# Shaping a minibinder for a Mor transcription activator domain

We begin with a minibinder of 70 residues that lays two helices against a Mor transcription activator domain-containing protein from Xanthomonadaceae. Nobody has made or tested these binders, so every structure and every effect on binding is a computed prediction.

The target: MAEDTKAEELTDALRDAFAANLRTAVAGLPAHQALQLADTLCRVQLDMLAGKRVTYKASKAIDGEAIAEDWRRGKTIQEIVEQHGCSRVTAYRYHPNKRTRKNKAA

The starting binder: SIEELIERLERLVDILKRRMKRYMRNLRRELGGTYSEEIIEAIEEIFRRMTNETIEKLKEEVLERAMRNQ

Backbone model:
Amino acid sequence: MAEDTKAEELTDALRDAFAANLRTAVAGLPAHQALQLADTLCRVQLDMLAGKRVTYKASKAIDGEAIAEDWRRGKTIQEIVEQHGCSRVTAYRYHPNKRTRKNKAA
Amino acid sequence: SIEELIERLERLVDILKRRMKRYMRNLRRELGGTYSEEIIEAIEEIFRRMTNETIEKLKEEVLERAMRNQ
């Protein structure tokens, strides 16, 4: 939180750039509205770019060992499904304590 | 290798572009009650354009660093 002075500077520069582009593209846009929109766009872009940066994995089929490792690190089922592009059934299949679910009730 | 890095960067760009569409949809939802459709379309165009520029700059920086560290 307090360590983000450099991130704050980068955010300010991006916000200024968004504001300038908004005022160029939308004639008559008041400066305060341009700044509000710019702040919103800046936060959305940063969240988009930074949010799941570590989850880009090109082309890999399901990697059971990587899933098992994520379970051991304490990741949630939701995180595993999103990061590996697999179903919940597949994620649980590779749980390290593989008490293979005998069978589903239905 | 530089070719492998380029391939990985291209795949990352594809992921980011798909994520960008989702974020733009959420943005439209948040702003739709406040701004006109014309303004929202301008916002979407600007967000898409500037975000693509940022992605391009990041790609260039990664490639430049890889070439300097050869």

The binder's first helix runs along target L37, L41, V44, M48 and L49, with binder R19 hydrogen-bonding to the backbone of M48. Its second helix sets I43, I46, F47 and M50 against a largely hydrophobic surface around target F18, L22 and L41, while binder T51 and T54 hydrogen-bond to target Q45. We build each mutant on the best design so far, the template, and compare the two.

## 1. R8K/I46Y

This pair is predicted to destabilize the complex severely, leaving no reliable pose. Binder R8 has no steady contact, whereas I46 nestles against target F18, N21 and L22. Tyrosine may be too large there, but we cannot separate the substitutions.

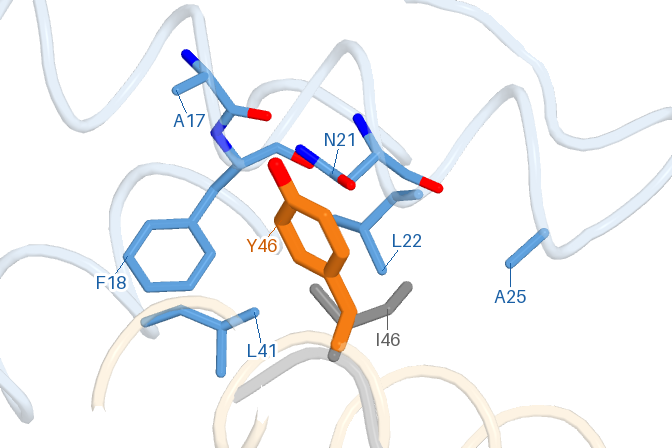
I46Y overlaid on the template's pose near target F18, N21 and L22, with the old side chain gray, the new one orange and target residues blue. Here and below, any dashes link polar atoms that lie close in one sampled model; the text follows the consensus of the predictions, so the two can differ.

## 2. M50Q

M50Q is expected to hurt. In the second helix, methionine lies against target A17, F18 and N21. Glutamine keeps F18 and reaches L14 instead, bringing a polar amide to hydrophobic neighbors that probably suit it poorly.

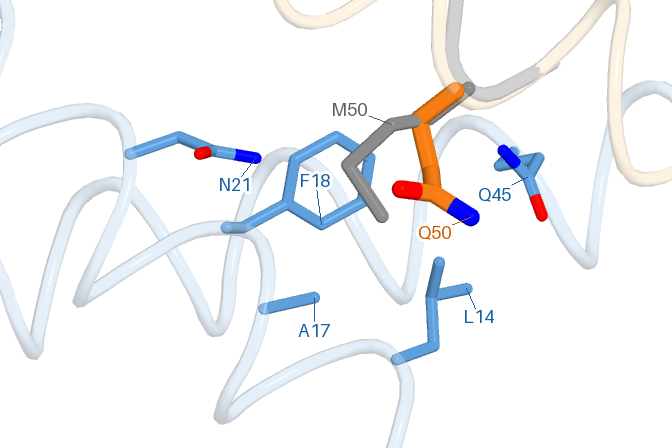
M50Q beside target L14, A17, F18 and N21, with the old binder overlaid on the new pose.

## 3. M20L

With M20L, predicted binding is essentially unchanged. Either hydrophobic side chain rests on target M48 from the first helix, and we keep the methionine.

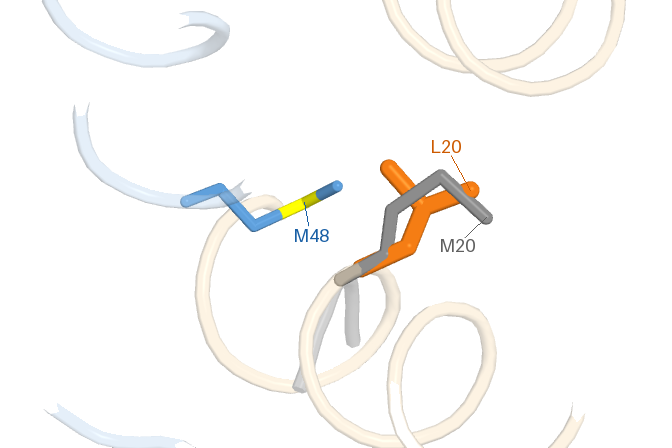
M20L beside target M48, with the old binder overlaid on the new pose.

## 4. M50L

The M50L mutant is predicted to bind more tightly and becomes our template. Leucine gives up target N21 but holds A17 and F18. It may cover this nonpolar patch with less flexibility to lose than methionine.

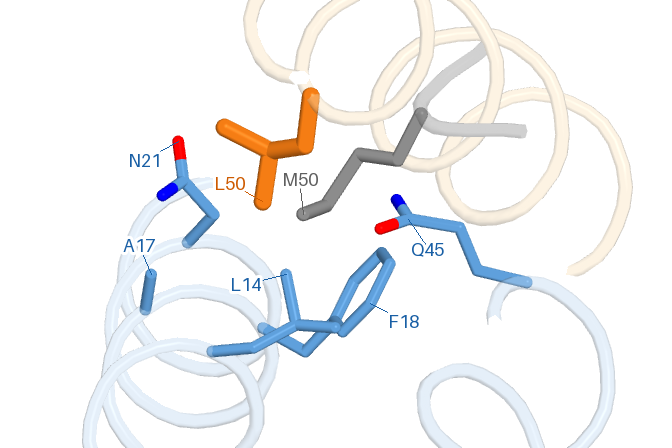
M50L with target A17, F18 and N21.

## 5. L31R/A42T

Together, these are expected to hurt badly, and no dependable pose emerges. Binder L31 only grazes target L37, Y56 and A58, and binder A42 brushes target A25 and V26. Both substitutions add polarity near mostly nonpolar residues, so either could be responsible.

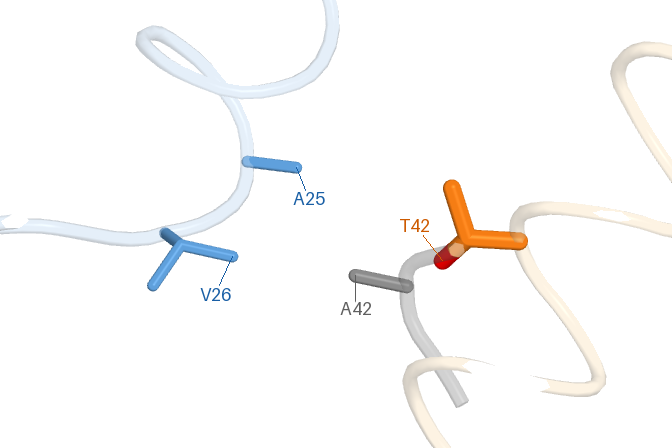
A42T overlaid on the template's pose near target A25 and V26.

## 6. L50K

L50K is predicted to weaken binding. Lysine still touches target F18 but loses A17. As with glutamine, a polar tip seems unwelcome on this patch.

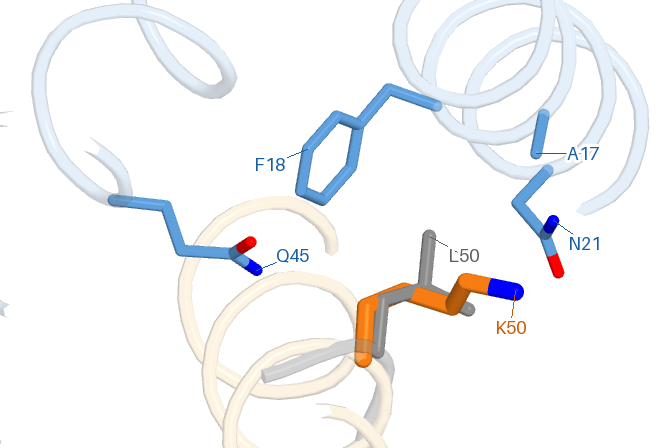
L50K with target A17, F18 and N21.

## 7. R49K

We expect R49K neither to help nor to hurt. Lysine preserves the charge and the hydrogen bond from the second helix to target N21. Arginine stays in the template.

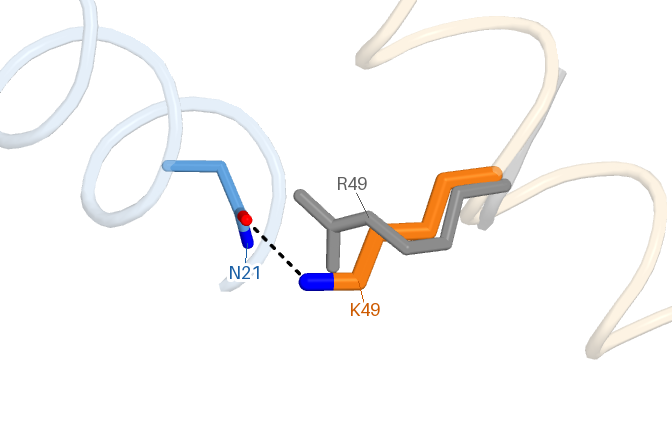
R49K with target N21.

## 8. A42I/T54M

This combination is predicted to stabilize the complex, and we carry both substitutions forward. Isoleucine turns a glancing contact with target A25 and V26 into real packing. Methionine trades threonine's hydrogen bond to target Q45 for packing against the same residue. More hydrophobic contact along the second helix plausibly explains the gain, though neither substitution can claim it alone.

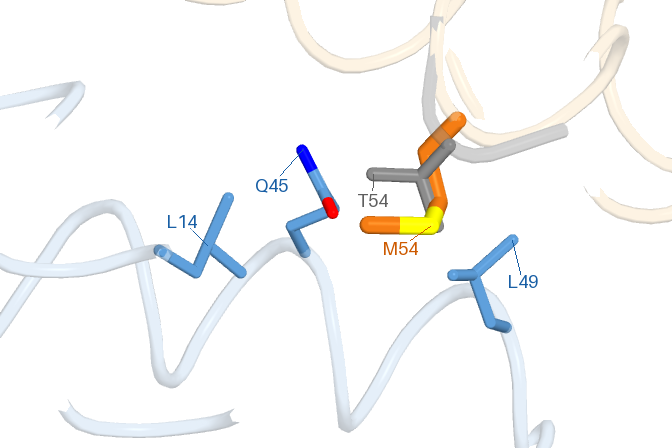
T54M with target L14, Q45 and L49.

## 9. L31G

L31G is expected to hurt greatly, with no trustworthy pose remaining. In this template, binder L31 leans on target Y56. Glycine removes that side chain and may also loosen the end of the first helix.

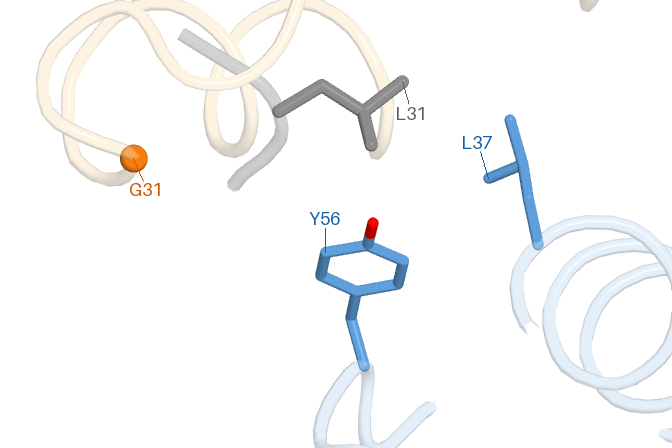
L31G overlaid on the template's pose near target L37 and Y56.

## 10. M54I

Here the mutant is predicted to bind far more weakly. Isoleucine touches target L14 in place of Q45. Binder T51 also stops packing against Q45, and binder L27 and E30 lose target Y56. Hydrophobicity alone is evidently not enough: a shorter side chain branched near the backbone may seat the binder differently.

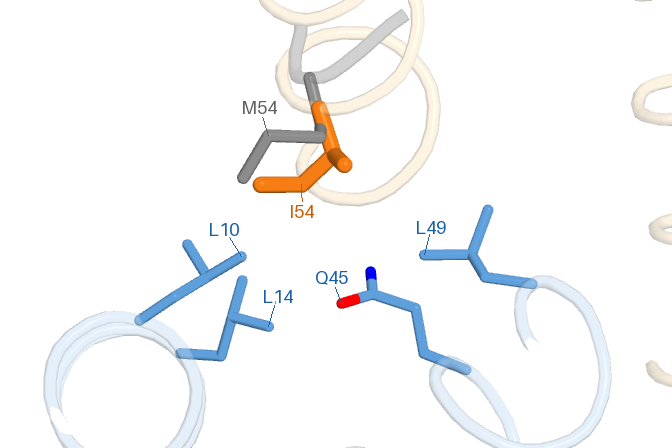
M54I with target L10, L14, Q45 and L49.

## 11. L50A

Trimming L50 to alanine is predicted to destabilize the complex markedly. Alanine retains target F18 but loses A17, and the binder shifts. Binder Y23 gains a hydrogen bond to target D47, but the first helix loses contacts with target V54 and Y56. Position 50 appears to need bulk as well as nonpolar character.

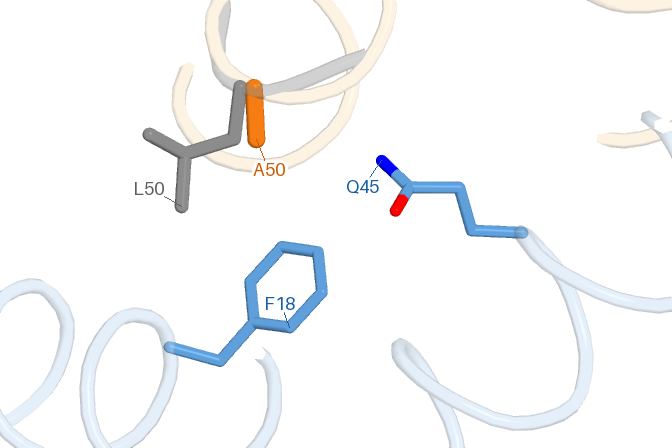
L50A beside target F18 and Q45, with the old binder overlaid on the new pose.

## 12. I39T

I39T makes little difference to predicted binding, so the template stands. Threonine, branched like isoleucine, still meets target V26 from early in the second helix. Elsewhere, binder M54 gains target L14 while binder L27 loses target Y56.

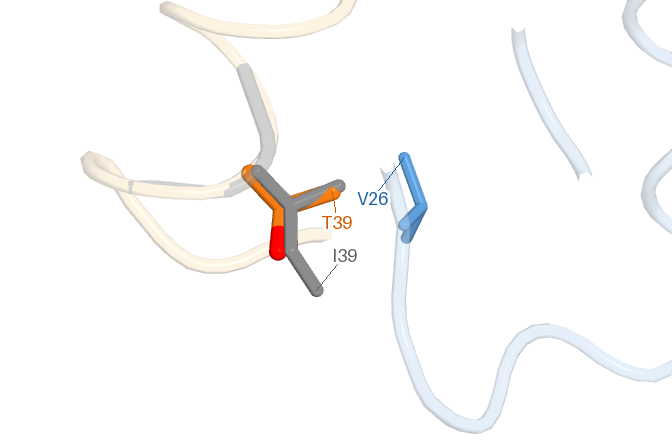
I39T beside target V26, with the old binder overlaid on the new pose.

## 13. I42F/R49Y

A large loss of binding is predicted for this pair, and its pose is uncertain. Binder I42 fits against target A25 and V26, and R49 hydrogen-bonds to target N21. Phenylalanine could crowd the former site, or tyrosine could disrupt the latter; we cannot tell which.

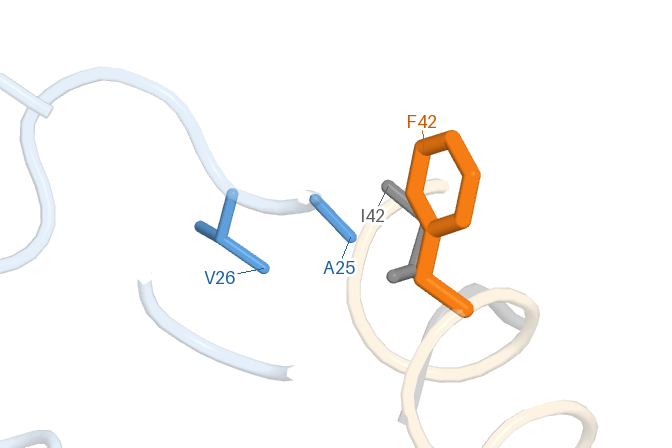
I42F overlaid on the template's pose near target A25 and V26.

## 14. I46V/M54V

The double valine mutant is predicted to bind more weakly. At position 46, the smaller side chain keeps target L22 but loses F18 and N21. At position 54, valine still meets target Q45. The first helix also loses contacts with target V54 and Y56. Shorter side chains probably fill the interface less well, though their individual shares are unknown.

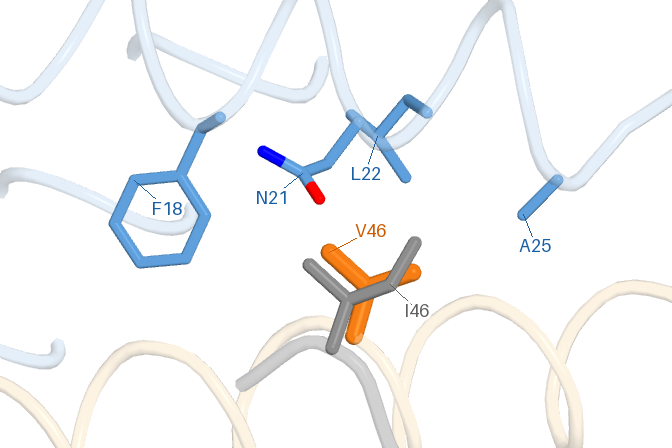
I46V with target F18, N21, L22 and A25.

## 15. E30Y

E30Y is expected to help, and it joins the template. Both glutamate and tyrosine touch target Y56 from the first helix, but an aromatic ring likely makes a better partner for another ring. Farther away, binder M54 picks up target L10 and L14, while binder Y23 loses target V44.

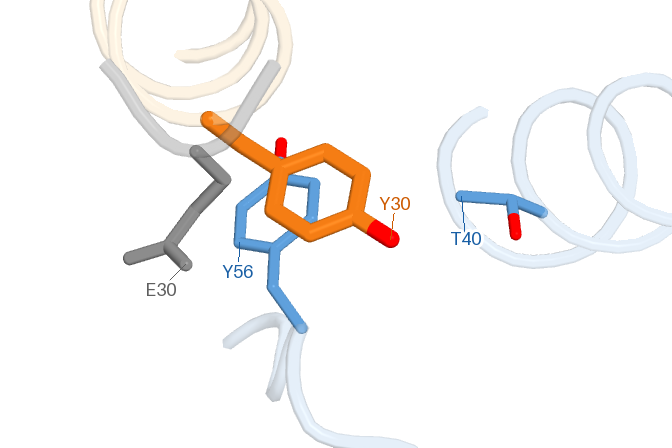
E30Y with target T40 and Y56.

## 16. T51N

T51N is predicted to destabilize the complex substantially. Yet asparagine, like threonine, both packs against and hydrogen-bonds to target Q45. Binder M54 exchanges target L10 for L49, and the first helix even gains contacts with target V44 and Y56. The contacts do not explain so large a loss.

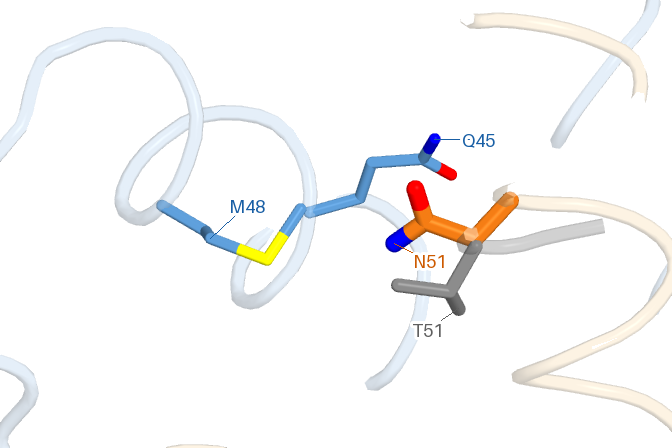
T51N with target Q45 and M48.

## 17. Y23W

Y23W is expected to hurt. Tyrosine lies against target M48 and V54 and hydrogen-bonds to the backbone of target K52. Tryptophan spreads onto target V44, D47 and R53 but forfeits that bond, and binder L27 loses target Y56. The wider coverage apparently cannot replace a well-placed hydroxyl.

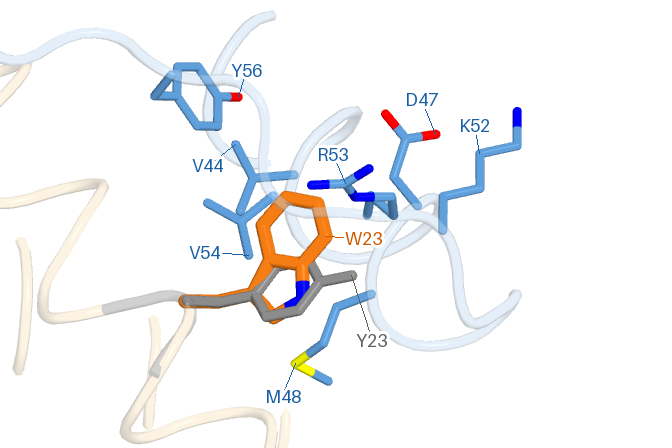
Y23W beside target D47, M48, K52 and V54, with the old binder overlaid on the new pose.

## What this target wants

Our best design is E30Y/A42I/M50L/T54M. It is predicted to bind far more tightly than the starting binder, with a confidently modelled interface.

Its sequence: SIEELIERLERLVDILKRRMKRYMRNLRRYLGGTYSEEIIEIIEEIFRRLTNEMIEKLKEEVLERAMRNQ

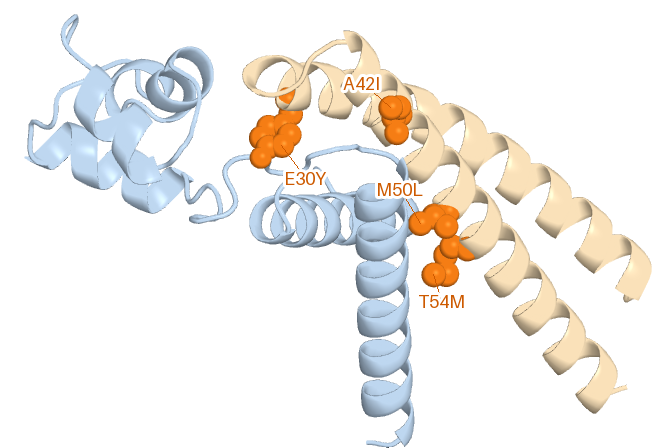
The final complex, with the target pale blue, the binder pale orange and side chains that differ from the start as orange spheres.

The predictions favor a hydrophobic second helix fitted closely to the target. Binder I43 and F47, never varied here, cover the region around target L41, while I42 meets target A25 and V26 and I46 meets F18 and L22. Position 50 does best with leucine against target A17 and F18; polar, charged and tiny replacements all fare worse. At position 54, methionine reaches target L10, L14 and Q45, and isoleucine is a poor substitute. Threonine is favored over asparagine at 51, although both hydrogen-bond to target Q45.

On the first helix, the predictions favor Y23 for its bond to the target's K52 backbone, tyrosine at 30 against target Y56, and keeping leucine at 31. Binder L16 and R19, also unvaried, hold target L49 and M48. Positions 20, 39 and 49 tolerate the similarly shaped replacements tried.

The modelled results argue against glycine at 31 and tryptophan at 23. They also counsel caution with aromatic rings at 42, 46 and 49, although those appear only in double mutants. Throughout, a side chain of fitting size and shape is favored over one that merely touches more of the target.